# Side-chain changes in a minibinder against a PaaK-like protein

The starting design was a helical minibinder of 74 residues, set against a bacterial phenylacetate-coenzyme A ligase PaaK-like adenylate-forming protein. None of these binders was made or assayed; all structures and outcomes were computed.

Target sequence: MDLDLDTALRILDVGPDARVDPDELVRAAMRWHFGPETGTPFWLRRAATLGFDPVADVRTWADLRLFPNVTDELRDVAVADLIPLGFGPHPDVVSVIESGGTTGAPKRIPLLRPFADLFSHREAGVLTAAGLGPGTHWLAMLPAGPHGAFEQVKRAASAHSRGSLVFGIDLDPRWVKKLAGAGQGVDAYVDHLLDQAAFVLLQQPVSAMRITPPVLARLTERDDLLEAVQQKIRYLVWGGASMDPEARHYYRTELLPDAVLSCRYGTTMALGAGGAERPGLDDDAPCALDPSVSPYVTLSVVDAQTGEPVPYGERGRLVVHHVSKSFLLPNNAERDTATRLEPLPGHVGDAIADVAPLAEFGGVAVVEGVY

Starting design: GDEELGRKILETLDKKAKTAEEFIKEFAKFYLKHESKFKNKKFLENLLKYLEKHSSWAAKNLARFVRRMLKKLS

Co-folded model of the target and the binder:
């Protein structure tokens, strides 16, 4: 009945292009993370209070719903206790990624090499499918700190094409939120970011960029920068905030018609993974996102009250599952909402559209701004 | 007429567009609804003259977009 370790490892250690059955992955992950010699110390301790036996009872992808949302418990957990013992005494940790930290201690989670490589490989595939050739150089206007977004761009660019240069403009989301909350200095901060971006856009051979919708809108107020983007950028990835459908349509057809505009959704608690925009959408279509690392990182859109899936085409609360050899965090309810879409053939869980933050968090209105 | 449309666009943007994002959103609605007018050189020239009489942020920003459209048509 119970999966033996050798079989679990064969499933968990498949190459990045291998097709993995989601239910087999879930069973292998349960054997690994909850095994006495291989398991994750946090999960080994938490098993006593789950009310079910993960190895015996979590048999399919759908069974991941049995897990409580333990995400906030991670504030009090040592990062080493989130690393499976089966990696031995010297696990290959790429970085420690942080989420939260505006009202209390941040949650810290380890990015291990096996997942980092898988994710980068899958993103390289997305770039290739979008038509990006070798020698693509990037301007990335993203957080460079412990949130991991900029590091993932660098890893994906390298995996896609060795020698790709990535020019970073650091965006500090914690500082932006404080400025916006005080009603001071947000415009000046964005102007500073755009002044830094100007040195790259006007002087370096970039043809791809990562940007947020608020910063992109401000960029259009700078004639020299907009002209440079129109002339040089062929692939523009936006994320970190929602983009209104009319604006998206106008950008695609009128302002940036020579670029492929693509959306990304990523969450720190899934180690930066989430979804990438479905190719071939009509100009006025919703921004449909598919899980780029399925079945390892998968999505559900649920009713916030009942936890049940909403009907397709309806909005709900976004739930993210991370199930890999490197990390286990199932049933993580995000603060974000999204429209539920049918997945592509071969994917498990949901595709999503039009990801947006909750209107309030902890009694504080969501602050519009750079990020 | 065309003069009334220009006034309506600026009035809407002055009222609703507090940020660059809101500007793009609200302007895009007018652009997509009136595409043929925004490809008409005479309409754009008259709109630009109207906008240059105003000093609001929305008027200046819309004038920038109109100048770009005129450059593209020439």
């Amino acid at each position: 009945m119970d999966l033996d370790l050798d079989t679990a490892l064969r499933i968990l250690d498949v190459g990045p292009d291998a097709r993995v059955d989601p239910d087999e992955l879930v069973r292998a992950a349960m054997r690994w993370h909850f095994g006495p010699e291989t398991g994750t110390p946090f999960w080994l301790r938490r098993a006593a209070t789950l009310g079910f036996d993960p190895v015996a009872d979590v048999r399919t992808w759908a069974d991941l719903r049995l897990f409580p949302n333990v995400t906030d418990e991670l504030r009090d957990v040592a990062v080493a206790d989130l690393i499976p013992l089966g990696f031995g005494p010297h696990p290959d940790v790429v970085s420690v990624i942080e989420s939260g930290g505006t009202t209390g201690a941040p949650k810290r989670i380890p990015l291990l090499r096996p997942f980092a490589d898988l994710f980068s490989h899958r993103e390289a595939g997305v770039l290739t499918a979008a038509g990006l050739g070798p020698g693509t150089h990037w301007l990335a206007m993203l957080p460079a700190g412990p949130h991991g977004a900029f590091e993932q761009v660098k890893r994906a660019a390298s995996a896609h094409s060795r020698g790709s240069l990535v020019f970073g403009i650091d965006l500090d989301p914690r500082w932006v939120k404080k400025l916006a909350g005080a009603g001071q200095g947000v415009d000046a901060y964005v102007d500073h970011l755009l002044d830094q971006a100007a040195f790259v856009l006007l002087q370096q051979p970039v043809s791809a960029m990562r940007i947020t919708p608020p910063v992109l809108a401000r960029l259009t107020e700078r004639d020299d920068l907009l002209e440079a983007v129109q002339q040089k950028i062929r692939y523009l990835v936006w994320g970190g905030a929602s983009m209104d459908p009319e604006a998206r349509h106008y950008y695609r057809t009128e302002l940036l018609p020579d670029a492929v505009l693509s959306c990304r959704y990523g969450t720190t608690m899934a180690l930066g993974a989430g979804g990438a925009e479905r190719p071939g959408l009509d100009d006025d279509a919703p921004c449909a996102l598919d899980p780029s690392v399925s079945p390892y990182v998968t999505l559900s859109v649920v009713d916030a009250q009942t936890g049940e899936p909403v009907p397709y085409g309806e909005r709900g609360r976004l739930v993210v599952h991370h199930v890999s050899k490197s990390f286990l965090l199932p049933n993580n309810a995000e603060r974000d909402t999204a429209t539920r879409l049918e997945p592509l053939p071969g994917h498990v869980g949901d595709a999503i559209a039009d990801v947006a933050p909750l209107a309030e968090f902890g009694g504080v209105a969501v602050v519009e701004g750079v990020y | 007429g065309d003069e009334e449309l220009g006034r309506k666009i600026l009035e809407t943007l002055d009222k609703k567009a507090k940020t660059a994002e809101e500007f793009i959103k609200e302007f895009a609605k007018f652009y997509l609804k009136h595409e043929s007018k925004f490809k008409n050189k005479k309409f754009l020239e008259n709109l630009l003259k109207y906008l240059e009489k105003h000093s609001s942020w929305a008027a200046k920003n819309l004038a920038r977009f109109v100048r770009r459209m005129l450059k593209k048509l020439s």

The binder rested on its second and fourth helices. Along helix 2, A20 and E21 lay against target A217, K25 formed a salt bridge with target D244, and F27, A28 and Y31 gathered around target Y250. From helix 4, F65 also touched Y250, while R64 and R68 reached the target stretch from T220 to L226. Throughout, residues numbered above 200 belong to the target and the rest to the binder.

## A20→M and E21→Q

Binder A20 touched target A217, R218 and E221, while E21 lay against P213, P214 and A217. Comparing A20→M and E21→Q with the starting design, the predicted advantage in binding went to the variant, which became the working design.

M20 kept the same neighbours, Q21 hydrogen-bonded to the backbone of target S242, and binder I24 gained contact with A217. Fuller packing by methionine or the new hydrogen bond may have helped.

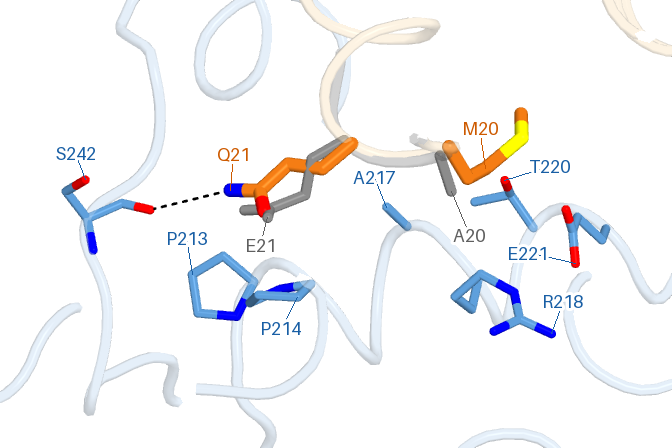
A20→M and E21→Q beside target P214, A217, E221 and S242, with old side chains gray, new ones orange and target residues blue. Here and below, any dashes link polar atoms that lie close in one sampled model; a bond that most other predictions lack is treated as absent in the text.

## A28→G and L32→K

Binder A28 sat against target E246 and Y250, and L32 against E246 and H249. In the A28→G and L32→K variant, predicted recognition of the target was about the same, and the working design was kept.

G28 only grazed its neighbours, while K32 stayed on H249 and formed a salt bridge with target D284. The charge pair may have offset the lost methyl group, or both may have mattered little.

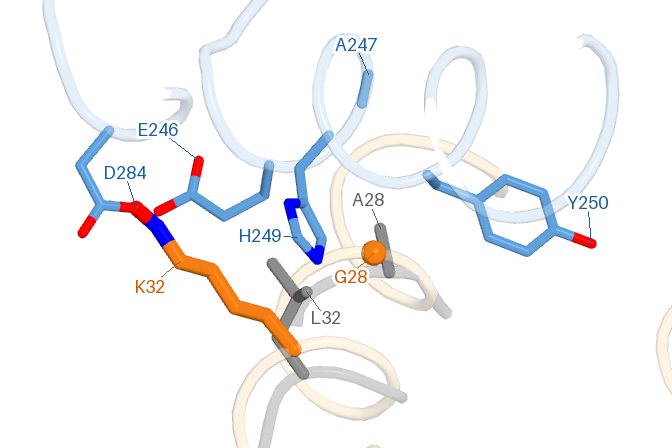
A28→G and L32→K near target E246, H249, Y250 and D284.

## I24→R and W57→K

Binder I24 nestled among target A217, A247 and Y251, whereas W57 just brushed E221. Together, I24→R and W57→K were predicted to be strongly affinity-reducing, and were dropped.

The variant could not be placed reliably on the target. A charged arginine in a largely nonpolar site was a plausible cause, although losing the tryptophan could also have disturbed the binder's fold.

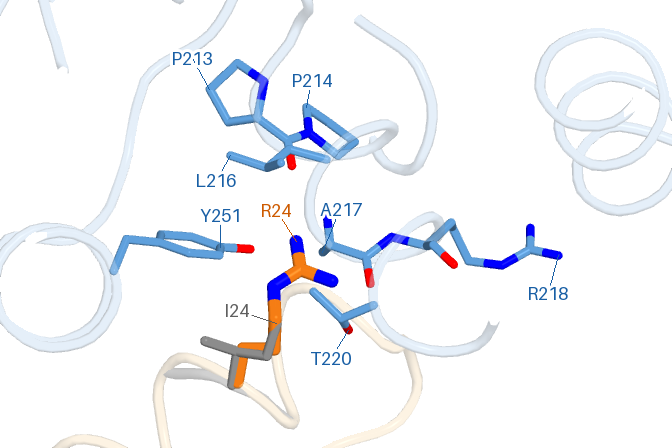
I24→R, laid onto the earlier design's pose, among target P213, A217 and Y251.

## Q21→N and K25→R

Binder Q21 touched target P213 and P214 and bonded to the S242 backbone; K25 paired with D244. Relative to the working design, Q21→N with K25→R greatly weakened the modelled association and was set aside.

R25 preserved the salt bridge, but N21 touched only A217. Asparagine, one methylene shorter, probably fell short of the former partners, though the bulkier arginine may also have carried a cost.

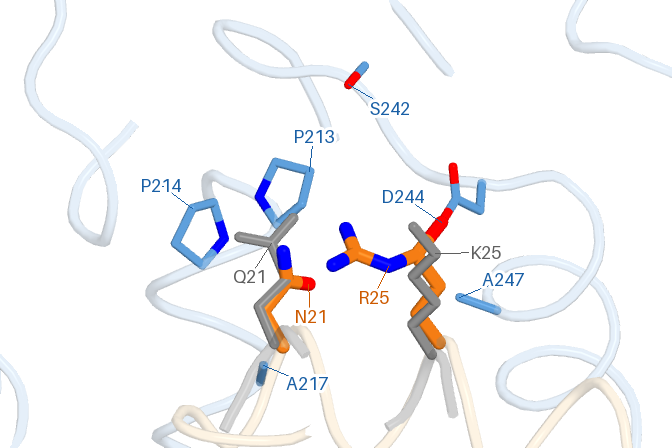
Q21→N and K25→R with target P213, P214, A217, S242 and D244.

## Y31→F and K72→M

Binder Y31 leaned on target Y250 and hydrogen-bonded to E254, which also formed a salt bridge with K72. Between the Y31→F and K72→M variant and the working design, computed binding was a tie, so neither change was adopted.

F31 still lay against Y250 and E254, while M72 scarcely reached E254. Both polar links thus seemed dispensable here, with the aromatic ring still in place.

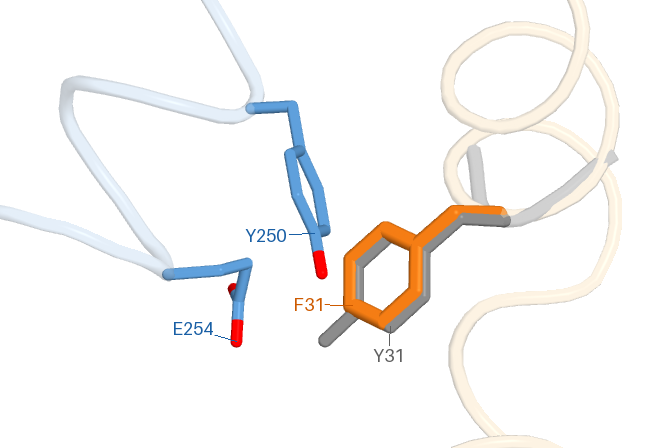
Y31→F beside target Y250 and E254.

## L32→Y and F65→H

Binder L32 contacted target E246 and H249, and F65 rested on Y250. In the L32→Y and F65→H variant, predicted recognition of the target was better, and it became the working design.

Y32 retained leucine's contacts and added a hydrogen bond to target D284. H65 hydrogen-bonded to Y250 and also touched L255. Binder I24, A28 and Y31 gained packing nearby, although Q21 lost its bond to S242. Rings that combine packing with hydrogen bonding probably suited this partly polar surface, but neither change could be credited alone.

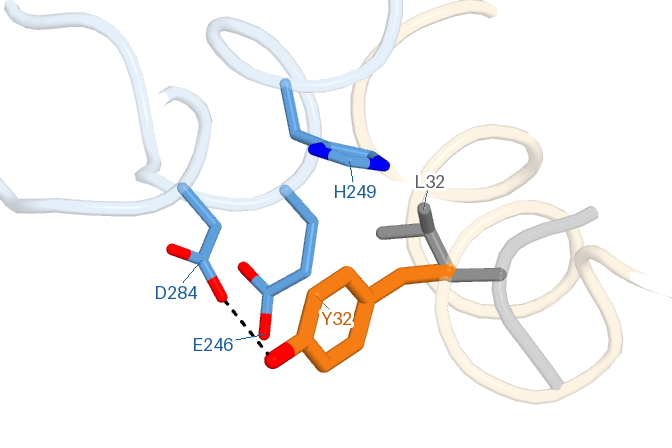
L32→Y with target E246, H249 and D284.

## E35→Y and R64→K

Binder E35 hydrogen-bonded to target H249, and R64 lay along E221 and D223. The combination of E35→Y and R64→K was predicted to be affinity-neutral, leaving the working design unchanged.

Y35 traded the hydrogen bond for packing against H249. K64 bonded to the E221 backbone and formed a salt bridge with D223, suggesting that either basic side chain could serve this acidic patch.

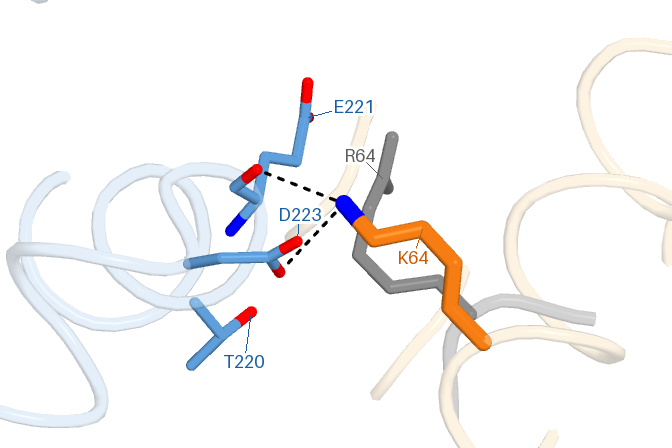
R64→K near target T220, E221 and D223.

## K25→H and R64→W

Binder K25 formed a salt bridge with target D244, while R64 touched E221 and D223. Relative to the working design, K25→H with R64→W sharply weakened the predicted association and was not retained.

H25 offered D244 a hydrogen bond in place of the charge pair. W64 settled against D223 and L226, and binder R68 lost its bond to the T220 backbone. Removing positive charge beside acidic residues was a likely cost at either site.

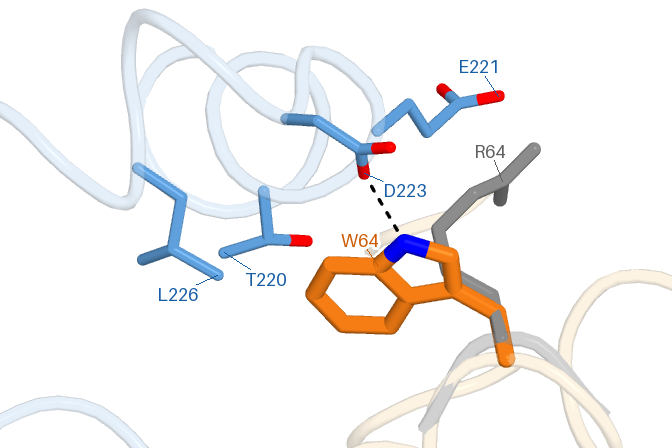
R64→W with target T220, E221, D223 and L226.

## E22→S and K29→A

Binder E22 sat near the like-charged target E368, and K29 lay against E246. With E22→S and K29→A set against the working design, the advantage in computed binding stayed with the working design by a wide margin.

No dependable bound arrangement emerged. Easing repulsion at E22 should have helped, so losing the lysine beside E246 was one suspect; serine's weaker preference for helices was another.

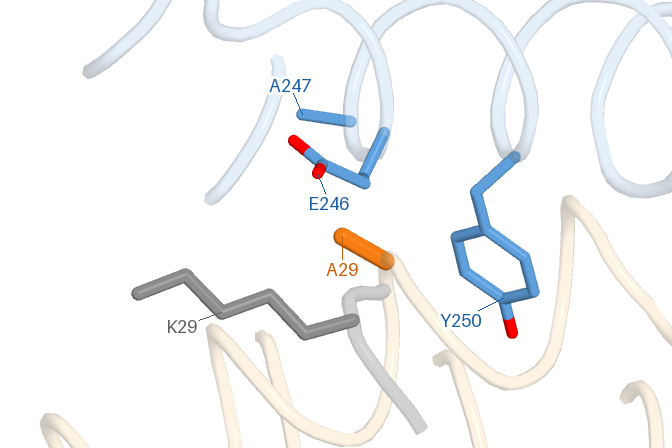
K29→A, laid onto the earlier design's pose, near target E246, A247 and Y250.

## A28→L and Y31→H

Binder A28 fitted against target E246, A247 and Y250; Y31 touched H249 and Y250 and bonded to E254. In the A28→L and Y31→H variant, predicted recognition was far poorer, and both changes were discarded.

The binder's position became uncertain. Leucine may have overcrowded a space suited to alanine, and histidine may have packed less well than tyrosine or phenylalanine.

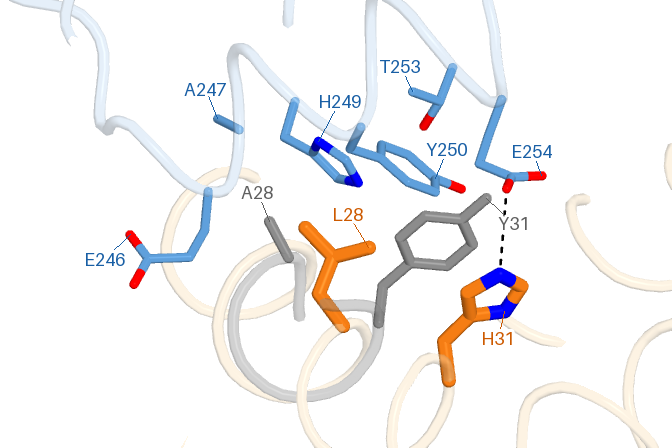
A28→L and Y31→H beside target E246, A247, Y250 and E254.

## E35→S and M69→R

Binder E35 bonded to target H249, and M69 rested against Y250 and E254. As a pair, E35→S and M69→R were computed to be strongly affinity-reducing, and the working design stood.

The complex was too uncertain for contacts to explain the loss. Since position 35 had tolerated tyrosine, placing arginine's charge beside Y250 seemed the likelier problem.

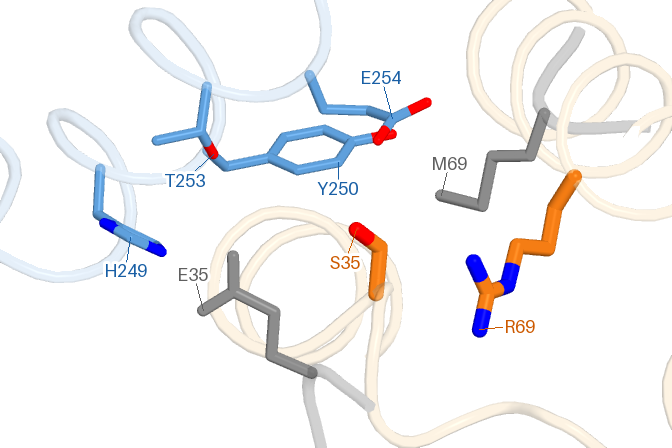
E35→S and M69→R, laid onto the earlier design's pose, with target H249, Y250 and E254.

## A28→Y and K29→D

Binder A28 touched target E246, A247 and Y250, and K29 also met E246. Relative to the working design, A28→Y with K29→D greatly weakened the modelled association and was rejected.

The binder shifted: Y28 lay against E246, H249 and Y250, D29 made no lasting contact, and I24 left A217. The large ring may have displaced the helix, while aspartate may have been repelled by E246.

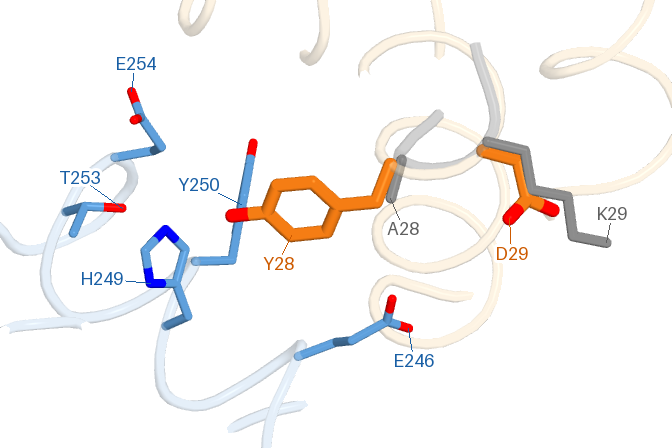
A28→Y and K29→D near target E246, H249 and Y250, with the old binder laid onto the new pose.

## Q21→E and Y50→F

Binder Q21 now touched only target P214, and Y50, on helix 3, had no consistent target contact. For Q21→E and Y50→F versus the working design, predicted binding was a tie, and the working design was kept.

E21 still touched P214, and F50 remained out of contact. With the S242 bond already gone, glutamine apparently offered little over glutamate.

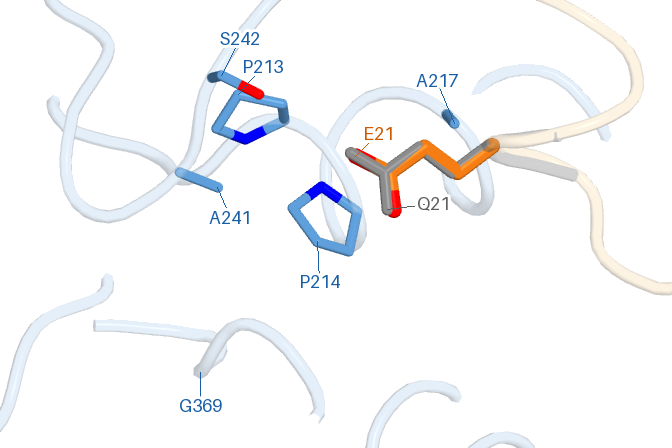
Q21→E beside target P213, P214, A217 and S242.

## The resulting design

The best design carried A20→M, E21→Q, L32→Y and F65→H. Its interface was modelled with confidence, and its predicted binding was far better than the starting design's.

Final sequence: GDEELGRKILETLDKKAKTMQEFIKEFAKFYYKHESKFKNKKFLENLLKYLEKHSSWAAKNLARHVRRMLKKLS

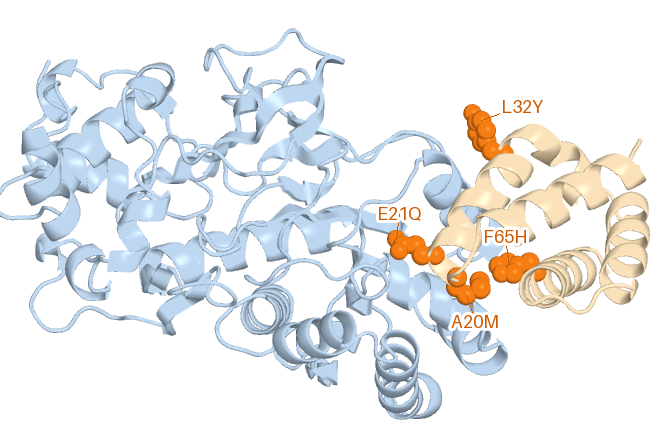
The whole final complex, with the target pale blue, the binder pale orange and side chains that differ from the start as orange spheres.

The predictions favored a binder that surrounded target Y250 with nonpolar I24, F27 and M69, a small residue at 28, and tyrosine or phenylalanine at 31. They also favored methionine at 20 together with glutamine at 21, though glutamate later served equally, and the paired hydrogen-bonding rings Y32 and H65, facing target D284 and Y250. Around this core, basic side chains met the target's acids: K25 at D244, K29 at E246, and R68 with arginine or lysine at 64 near D223.

Because changes came in pairs, the warnings remained inferences. The predictions argued against charge at 24 or 69, bulk at 28, a shorter side chain at 21, histidine at 31, tryptophan at 64, and replacing the lysines at 25 and 29.